# Side-chain changes in an antibody against an LprI-domain protein

The starting design was an antibody Fv lying across the helices of a lysozyme inhibitor LprI N-terminal domain-containing protein from Erwiniaceae. All structures and binding effects described here were computed, not measured.

Target: MDPKIVKKEADTDMTQQSVKANLQQEMLDRCEKELDALKTVSPENYRSRMTAFSELMAAANQYATIRNEMDERTTSTVDALYQYRTSRICAGISWILLKALSENGEGHR

Starting design: VH: EVQLVESGGGLVQPGRSLRLSCTASGFTLNGYPISWVRQAPGKGLEWVAEIIKLRRSIHTEYAESVKGRFTISRDDSKSIVYLQMNSLRTEDTALYYCTRAGLLDDFETLKGYLYMDVWGKGTTVTVSS VL: DIQMTQSPSSVSASVGDRVTITCRASQSIGSNLNWYQQKPGKAPKLLIYAANLLQSGVPSRFSGSGSGTDFTLTISSLQPEDFASYFCQQDYRSPLTFGGGTKVEME

Backbone model:
Amino acid sequence: MDPKIVKKEADTDMTQQSVKANLQQEMLDRCEKELDALKTVSPENYRSRMTAFSELMAAANQYATIRNEMDERTTSTVDALYQYRTSRICAGISWILLKALSENGEGHR
Amino acid sequence: EVQLVESGGGLVQPGRSLRLSCTASGFTLNGYPISWVRQAPGKGLEWVAEIIKLRRSIHTEYAESVKGRFTISRDDSKSIVYLQMNSLRTEDTALYYCTRAGLLDDFETLKGYLYMDVWGKGTTVTVSS
Amino acid sequence: DIQMTQSPSSVSASVGDRVTITCRASQSIGSNLNWYQQKPGKAPKLLIYAANLLQSGVPSRFSGSGSGTDFTLTISSLQPEDFASYFCQQDYRSPLTFGGGTKVEME
Repeated sequence: MDPKIVKKEADTDMTQQSVKANLQQEMLDRCEKELDALKTVSPENYRSRMTAFSELMAAANQYATIRNEMDERTTSTVDALYQYRTSRICAGISWILLKALSENGEGHR
Repeated sequence: EVQLVESGGGLVQPGRSLRLSCTASGFTLNGYPISWVRQAPGKGLEWVAEIIKLRRSIHTEYAESVKGRFTISRDDSKSIVYLQMNSLRTEDTALYYCTRAGLLDDFETLKGYLYMDVWGKGTTVTVSS
Repeated sequence: DIQMTQSPSSVSASVGDRVTITCRASQSIGSNLNWYQQKPGKAPKLLIYAANLLQSGVPSRFSGSGSGTDFTLTISSLQPEDFASYFCQQDYRSPLTFGGGTKVEME
């Protein structure tokens, strides 16, 4: 057993669930920052992607109102689905931003 | 049932202010893009403003004719959206609608739209000298 | 700004007629085009979004087509409740803009 692995598993401040939650928040923070950059660089993509992100959050908020009435197997699956959708939207935003910047900041006005 | 209800309209003199409210019920407002759209008597539809809340930021946009005079805001905990209208002009006379954007079901396209699937009945603003 | 030009401005028609309304964007908007119906004294009601997708609860006699700059709303067999004004709207970029409207009235 690697001592680093044993220490991490025994560290109550840094559970596997806490580490996943922190990484998710860091991804979302970067996602929103990159989305904001699209406003200047690629306005047509900005509106579409910002709207998709907002609508995913709205759907997640609706789910949250009934989550506590659902069985754990179901909530585990639905939680994973929203994590997947969030990661995919954010990867799409990053990709569009990189593409727009590589085109020498071509008119996004 | 899903509803948007506007209030706060009235008769005011030019240069004065009004604050419109849009109260949402039957759905969780948090995350939904919201717009104000107005219709002058006997005229077509004119988009006025939009507000889209992200996790850490709020995006707002305004029609050029109202920019600097109108401010859109939201309080999702109270399920209310506001339109603060300052320095009102006679050309601001209209029926003001609150609208909600619809959501796509599957998100596999990664494309969002701002089609307006819920409209309130509107509140009338009359600016007359 | 993207200007939306709608035609005709009005049409007189009878129940059972096929009615076609067109909407042209001043630049390409992909499929970011929505159609609304408004009856006198009422708020607008969404019919079609994303150019050709029918909103839930809207009769199948309504259909949308087009992409880019040219779009069409078709009512295949006009019903008495379809006498109303119709507006197109682009949601491609800010400011969101509407067409001038088409009034469908009884002949």

Antibody residues carry H: (heavy) or L: (light), target residues have no prefix, and numbering is sequential along each chain.

The heavy chain made most of the contacts. CDR-H2 covered a hydrophobic patch around M50 and F53 and set arginines against acidic D29 and E32. CDR-H1 ran along S54 to Q62, while CDR-H3 reached R88. Both chains met at R47.

## Trial 1: H:106

With D to W at position H:106, the antibody was predicted to bind less avidly. The aspartate had no steady partner on the target, and the tryptophan variant could not be placed reliably, so the contacts offered no explanation. The starting design remained the baseline.

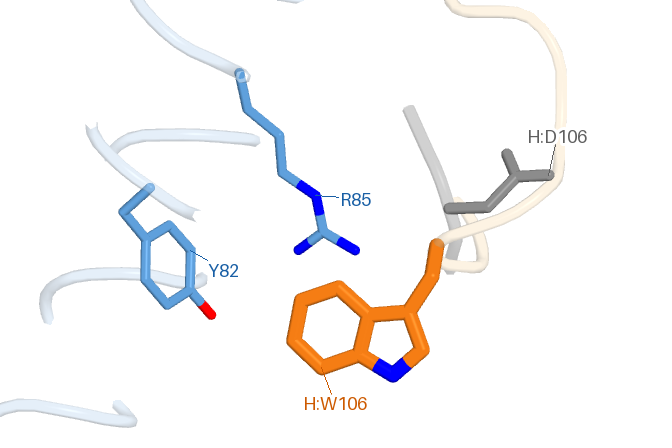
D to W at position H:106, overlaid on the earlier pose near Y82 and R85, with the old side chain gray, the new orange and target residues blue. Only one of the repeated predictions is pictured each time, with dashes for its possible hydrogen bonds; the text counts only contacts that most of the models share.

## Trial 2: H:110 and L:93

When L to G at position H:110 was paired with R to Y at position L:93, modelled binding stayed about level. Glycine kept the backbone hydrogen bond to R49 but gave up leucine's packing against R88 and I89. Tyrosine rested on P43 and E44, where arginine had only grazed E44 and R47. Loss and gain may have cancelled, and neither mutation was kept.

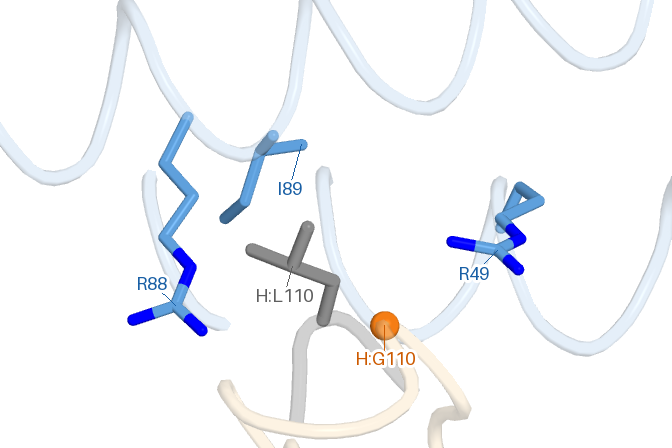
L to G at position H:110, with R49, R88 and I89.

## Trial 3: H:52 and L:94

The variant with I to L at position H:52 and S to T at position L:94 was predicted to engage more strongly. Leucine extended isoleucine's contact with M50 to S54, whereas threonine, like serine, merely brushed R47. Elsewhere, H:D105 gained a salt bridge to R49. Leucine's shape may fit this helix better, but neither mutation was tested alone. Both entered the baseline.

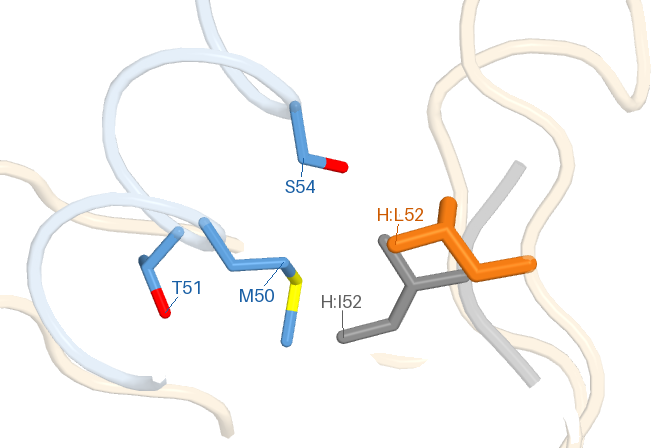
I to L at position H:52, with M50, T51 and S54.

## Trial 4: H:57

S to H at position H:57 had a roughly neutral influence on computed binding. Histidine kept the backbone hydrogen bond to E32 but traded serine's side-chain bond for packing against that glutamate, apparently an even exchange. The baseline kept serine.

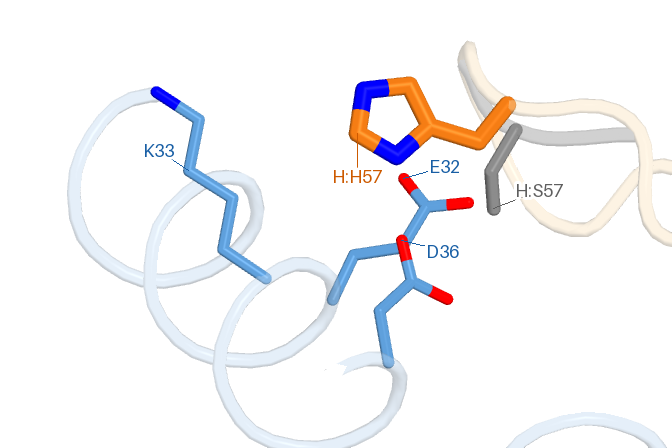
S to H at position H:57, with E32, K33 and D36.

## Trial 5: H:55

With R to W at position H:55, the antibody was expected to bind more avidly. Arginine had formed salt bridges with D29 and E32 while lying against L28, F53 and M57. Tryptophan packed against Q25, L28 and D29, hydrogen-bonded to D29 and preserved the backbone bond to E32. A broad ring seemed to suit this partly hydrophobic surface better than a positive charge, and the mutation was carried forward.

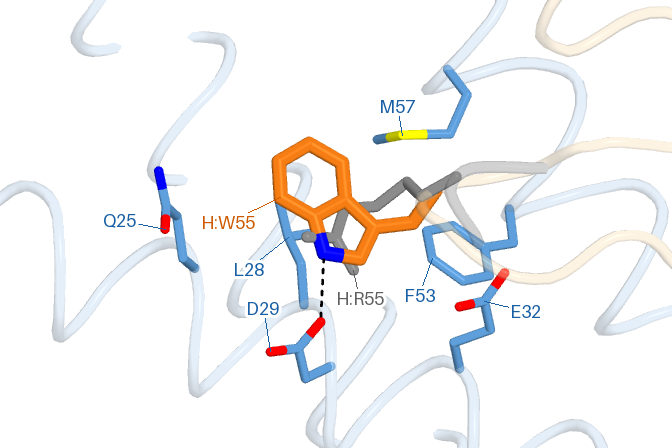
R to W at position H:55, with Q25, L28, D29, E32, F53 and M57.

## Trial 6: H:57

When S to H at position H:57 was made on this baseline, predicted binding went up. Both residues hydrogen-bonded to E32 and packed against it, though histidine lacked serine's backbone bond. H:P33 and H:L52 also settled onto T51. The different outcome from trial 4 suggested that the neighbouring H:W55 changed how the loop accommodated histidine. The mutation joined the baseline.

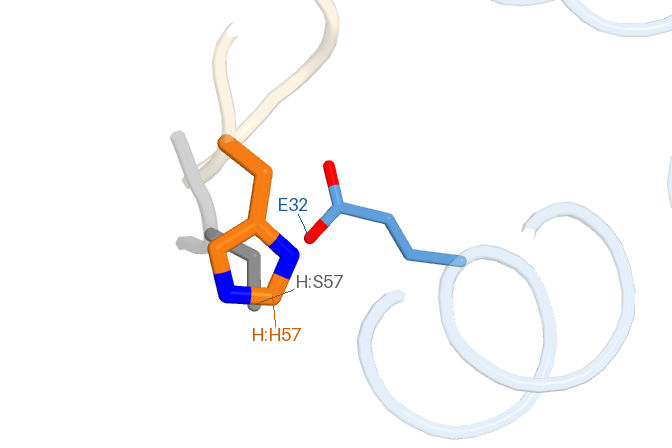
S to H at position H:57, with E32.

## Trial 7: H:55

The variant with W to S at position H:55 saw its predicted engagement fade sharply. In the baseline, tryptophan spanned Q25, L28, D29, F53 and M57. Serine offered only a hydrogen bond to Q25 and the backbone bond to E32, probably leaving the hydrophobic surface uncovered. Tryptophan stayed.

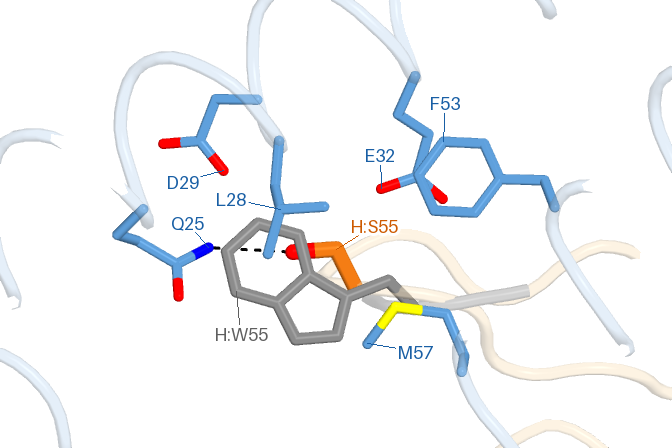
W to S at position H:55, with Q25, L28, D29, E32, F53 and M57.

## Trial 8: L:96

L to Y at position L:96 disfavored modelled binding. Leucine's packing against R47 gave way to a hydrogen bond from tyrosine, and H:P33 and H:L52 lost contact with T51. The larger ring may have disturbed the seating of the heavy chain. Leucine was retained.

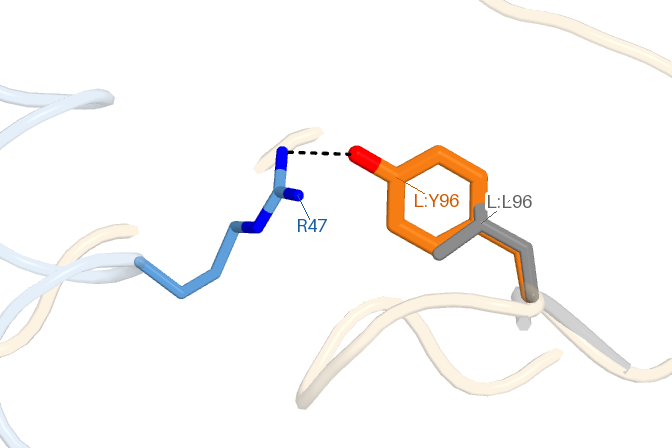
L to Y at position L:96 beside R47, with the old antibody overlaid on the new pose.

## Trial 9: H:50

With E to S at position H:50, the antibody was predicted to bind far less avidly. Glutamate had formed a salt bridge with R47, which a short, neutral serine cannot replace. That was a plausible cause, although the variant gave no trustworthy pose to inspect. The baseline stood.

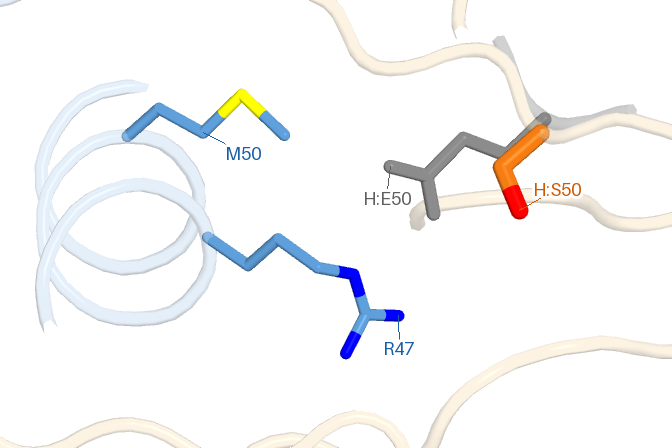
E to S at position H:50, overlaid on the earlier pose beside R47 and M50.

## Trial 10: H:52 and H:54

When L to F at position H:52 was combined with L to Y at position H:54, computed binding fell steeply. Phenylalanine touched M50 alone, where leucine had also reached T51 and S54. Tyrosine exchanged packing on E32 and F53 for L35 and S54, and hydrogen-bonded to D36. H:W55 and H:R56 lost their backbone bonds to E32. The added bulk may have displaced the loop, but neither mutation could be blamed individually. Both were dropped.

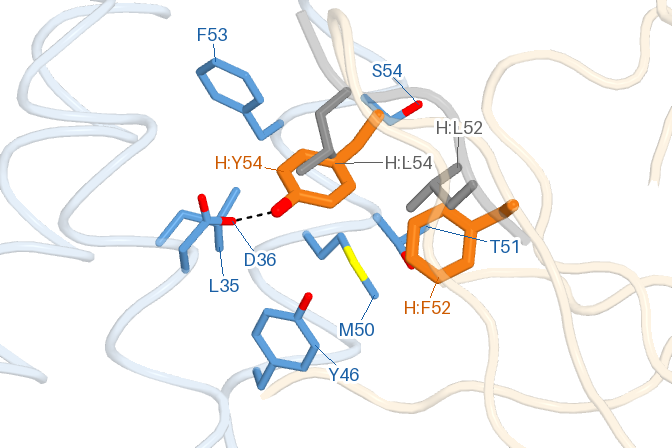
L to F at position H:52 and L to Y at position H:54, with target residues including L35, D36, M50 and S54.

## Trial 11: H:30

For the variant with N to S at position H:30, predicted engagement remained about steady. Serine sat against A58, which asparagine had only skimmed, a difference that seemed too small to matter. It was not carried forward.

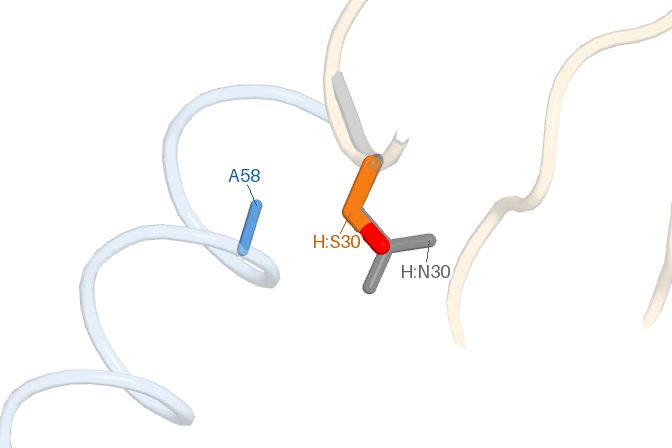
N to S at position H:30, with A58.

## Trial 12: L:31

S to N at position L:31 strongly disfavored predicted binding. Neither residue touched the target consistently. Some heavy-chain contacts rearranged, including lost packing on T51, but these did not clearly explain so large a drop. Serine remained.

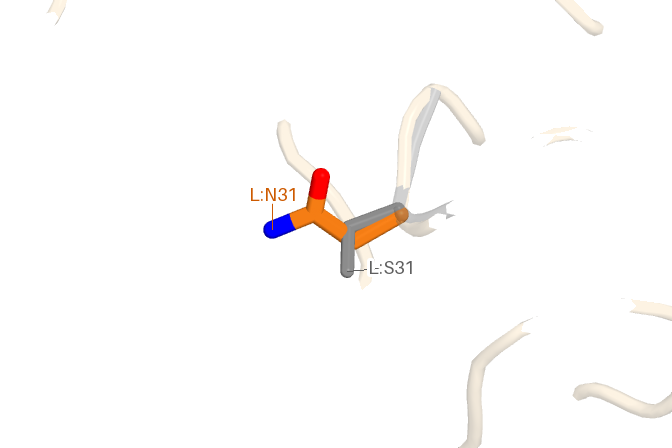
S to N at position L:31, with the old antibody overlaid on the new pose and no target residue close enough to draw.

## Trial 13: H:31

With G to E at position H:31, the antibody was expected to bind much less avidly. Glycine's backbone hydrogen bond to S54 disappeared, and glutamate lay against E55 and A58. A side chain probably held the loop off the helix, perhaps with added repulsion from E55. The baseline was unchanged.

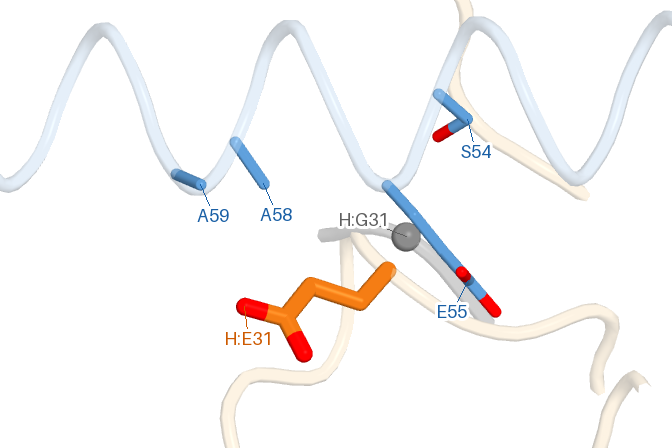
G to E at position H:31, with S54, E55, A58 and A59.

## Trial 14: H:31

When G to L at position H:31 was made, modelled binding dropped sharply. Leucine contacted A58 and Q62, the pose shifted, and the backbone bond to S54 was again lost. Since an uncharged residue also fared badly, bulk seemed the likelier shared problem. Glycine was kept.

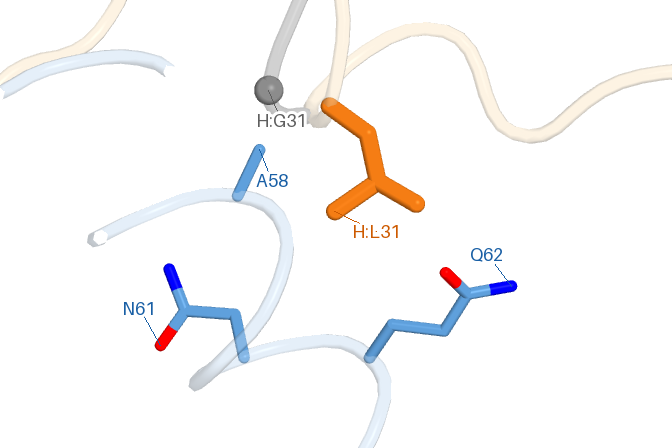
G to L at position H:31 near A58, N61 and Q62, with the old antibody overlaid on the new pose.

## What the target wants from a binder

The best design came from trial 6. It carried H:L52, H:W55, H:H57 and L:T94, had a confidently modelled interface, and was predicted to bind far better than the start.

Final design: VH: EVQLVESGGGLVQPGRSLRLSCTASGFTLNGYPISWVRQAPGKGLEWVAEILKLWRHIHTEYAESVKGRFTISRDDSKSIVYLQMNSLRTEDTALYYCTRAGLLDDFETLKGYLYMDVWGKGTTVTVSS VL: DIQMTQSPSSVSASVGDRVTITCRASQSIGSNLNWYQQKPGKAPKLLIYAANLLQSGVPSRFSGSGSGTDFTLTISSLQPEDFASYFCQQDYRTPLTFGGGTKVEME

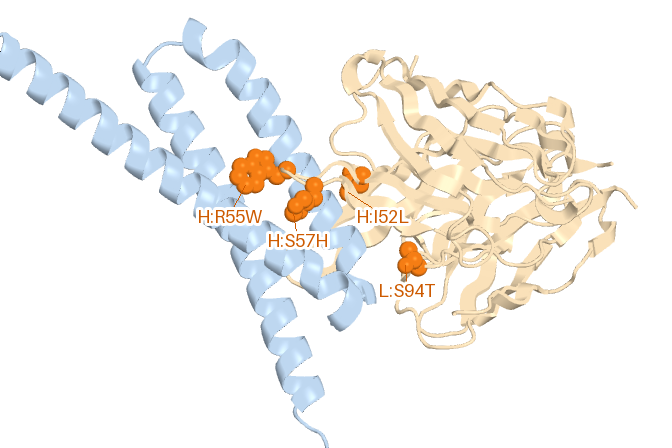
The final complex, with the target pale blue, the antibody pale orange and side chains differing from the start as orange spheres.

The predictions favored a CDR-H2 with a large aromatic at H:55 covering L28, F53 and M57, medium-sized aliphatic residues at H:52 and H:54 around M50, and, alongside that tryptophan, histidine at H:57 against E32. They preferred R47 held by an acid at H:50 and a leucine at L:96, and glycine at H:31 for a close backbone approach to S54.

They argued against shrinking H:55, removing the charge at H:50, adding bulk at H:31, or placing aromatics at H:52 and H:54 together. Tyrosine at L:96 was also disfavored, as were tryptophan at H:106 and asparagine at L:31, even though those last two positions had no steady contact with the target beforehand.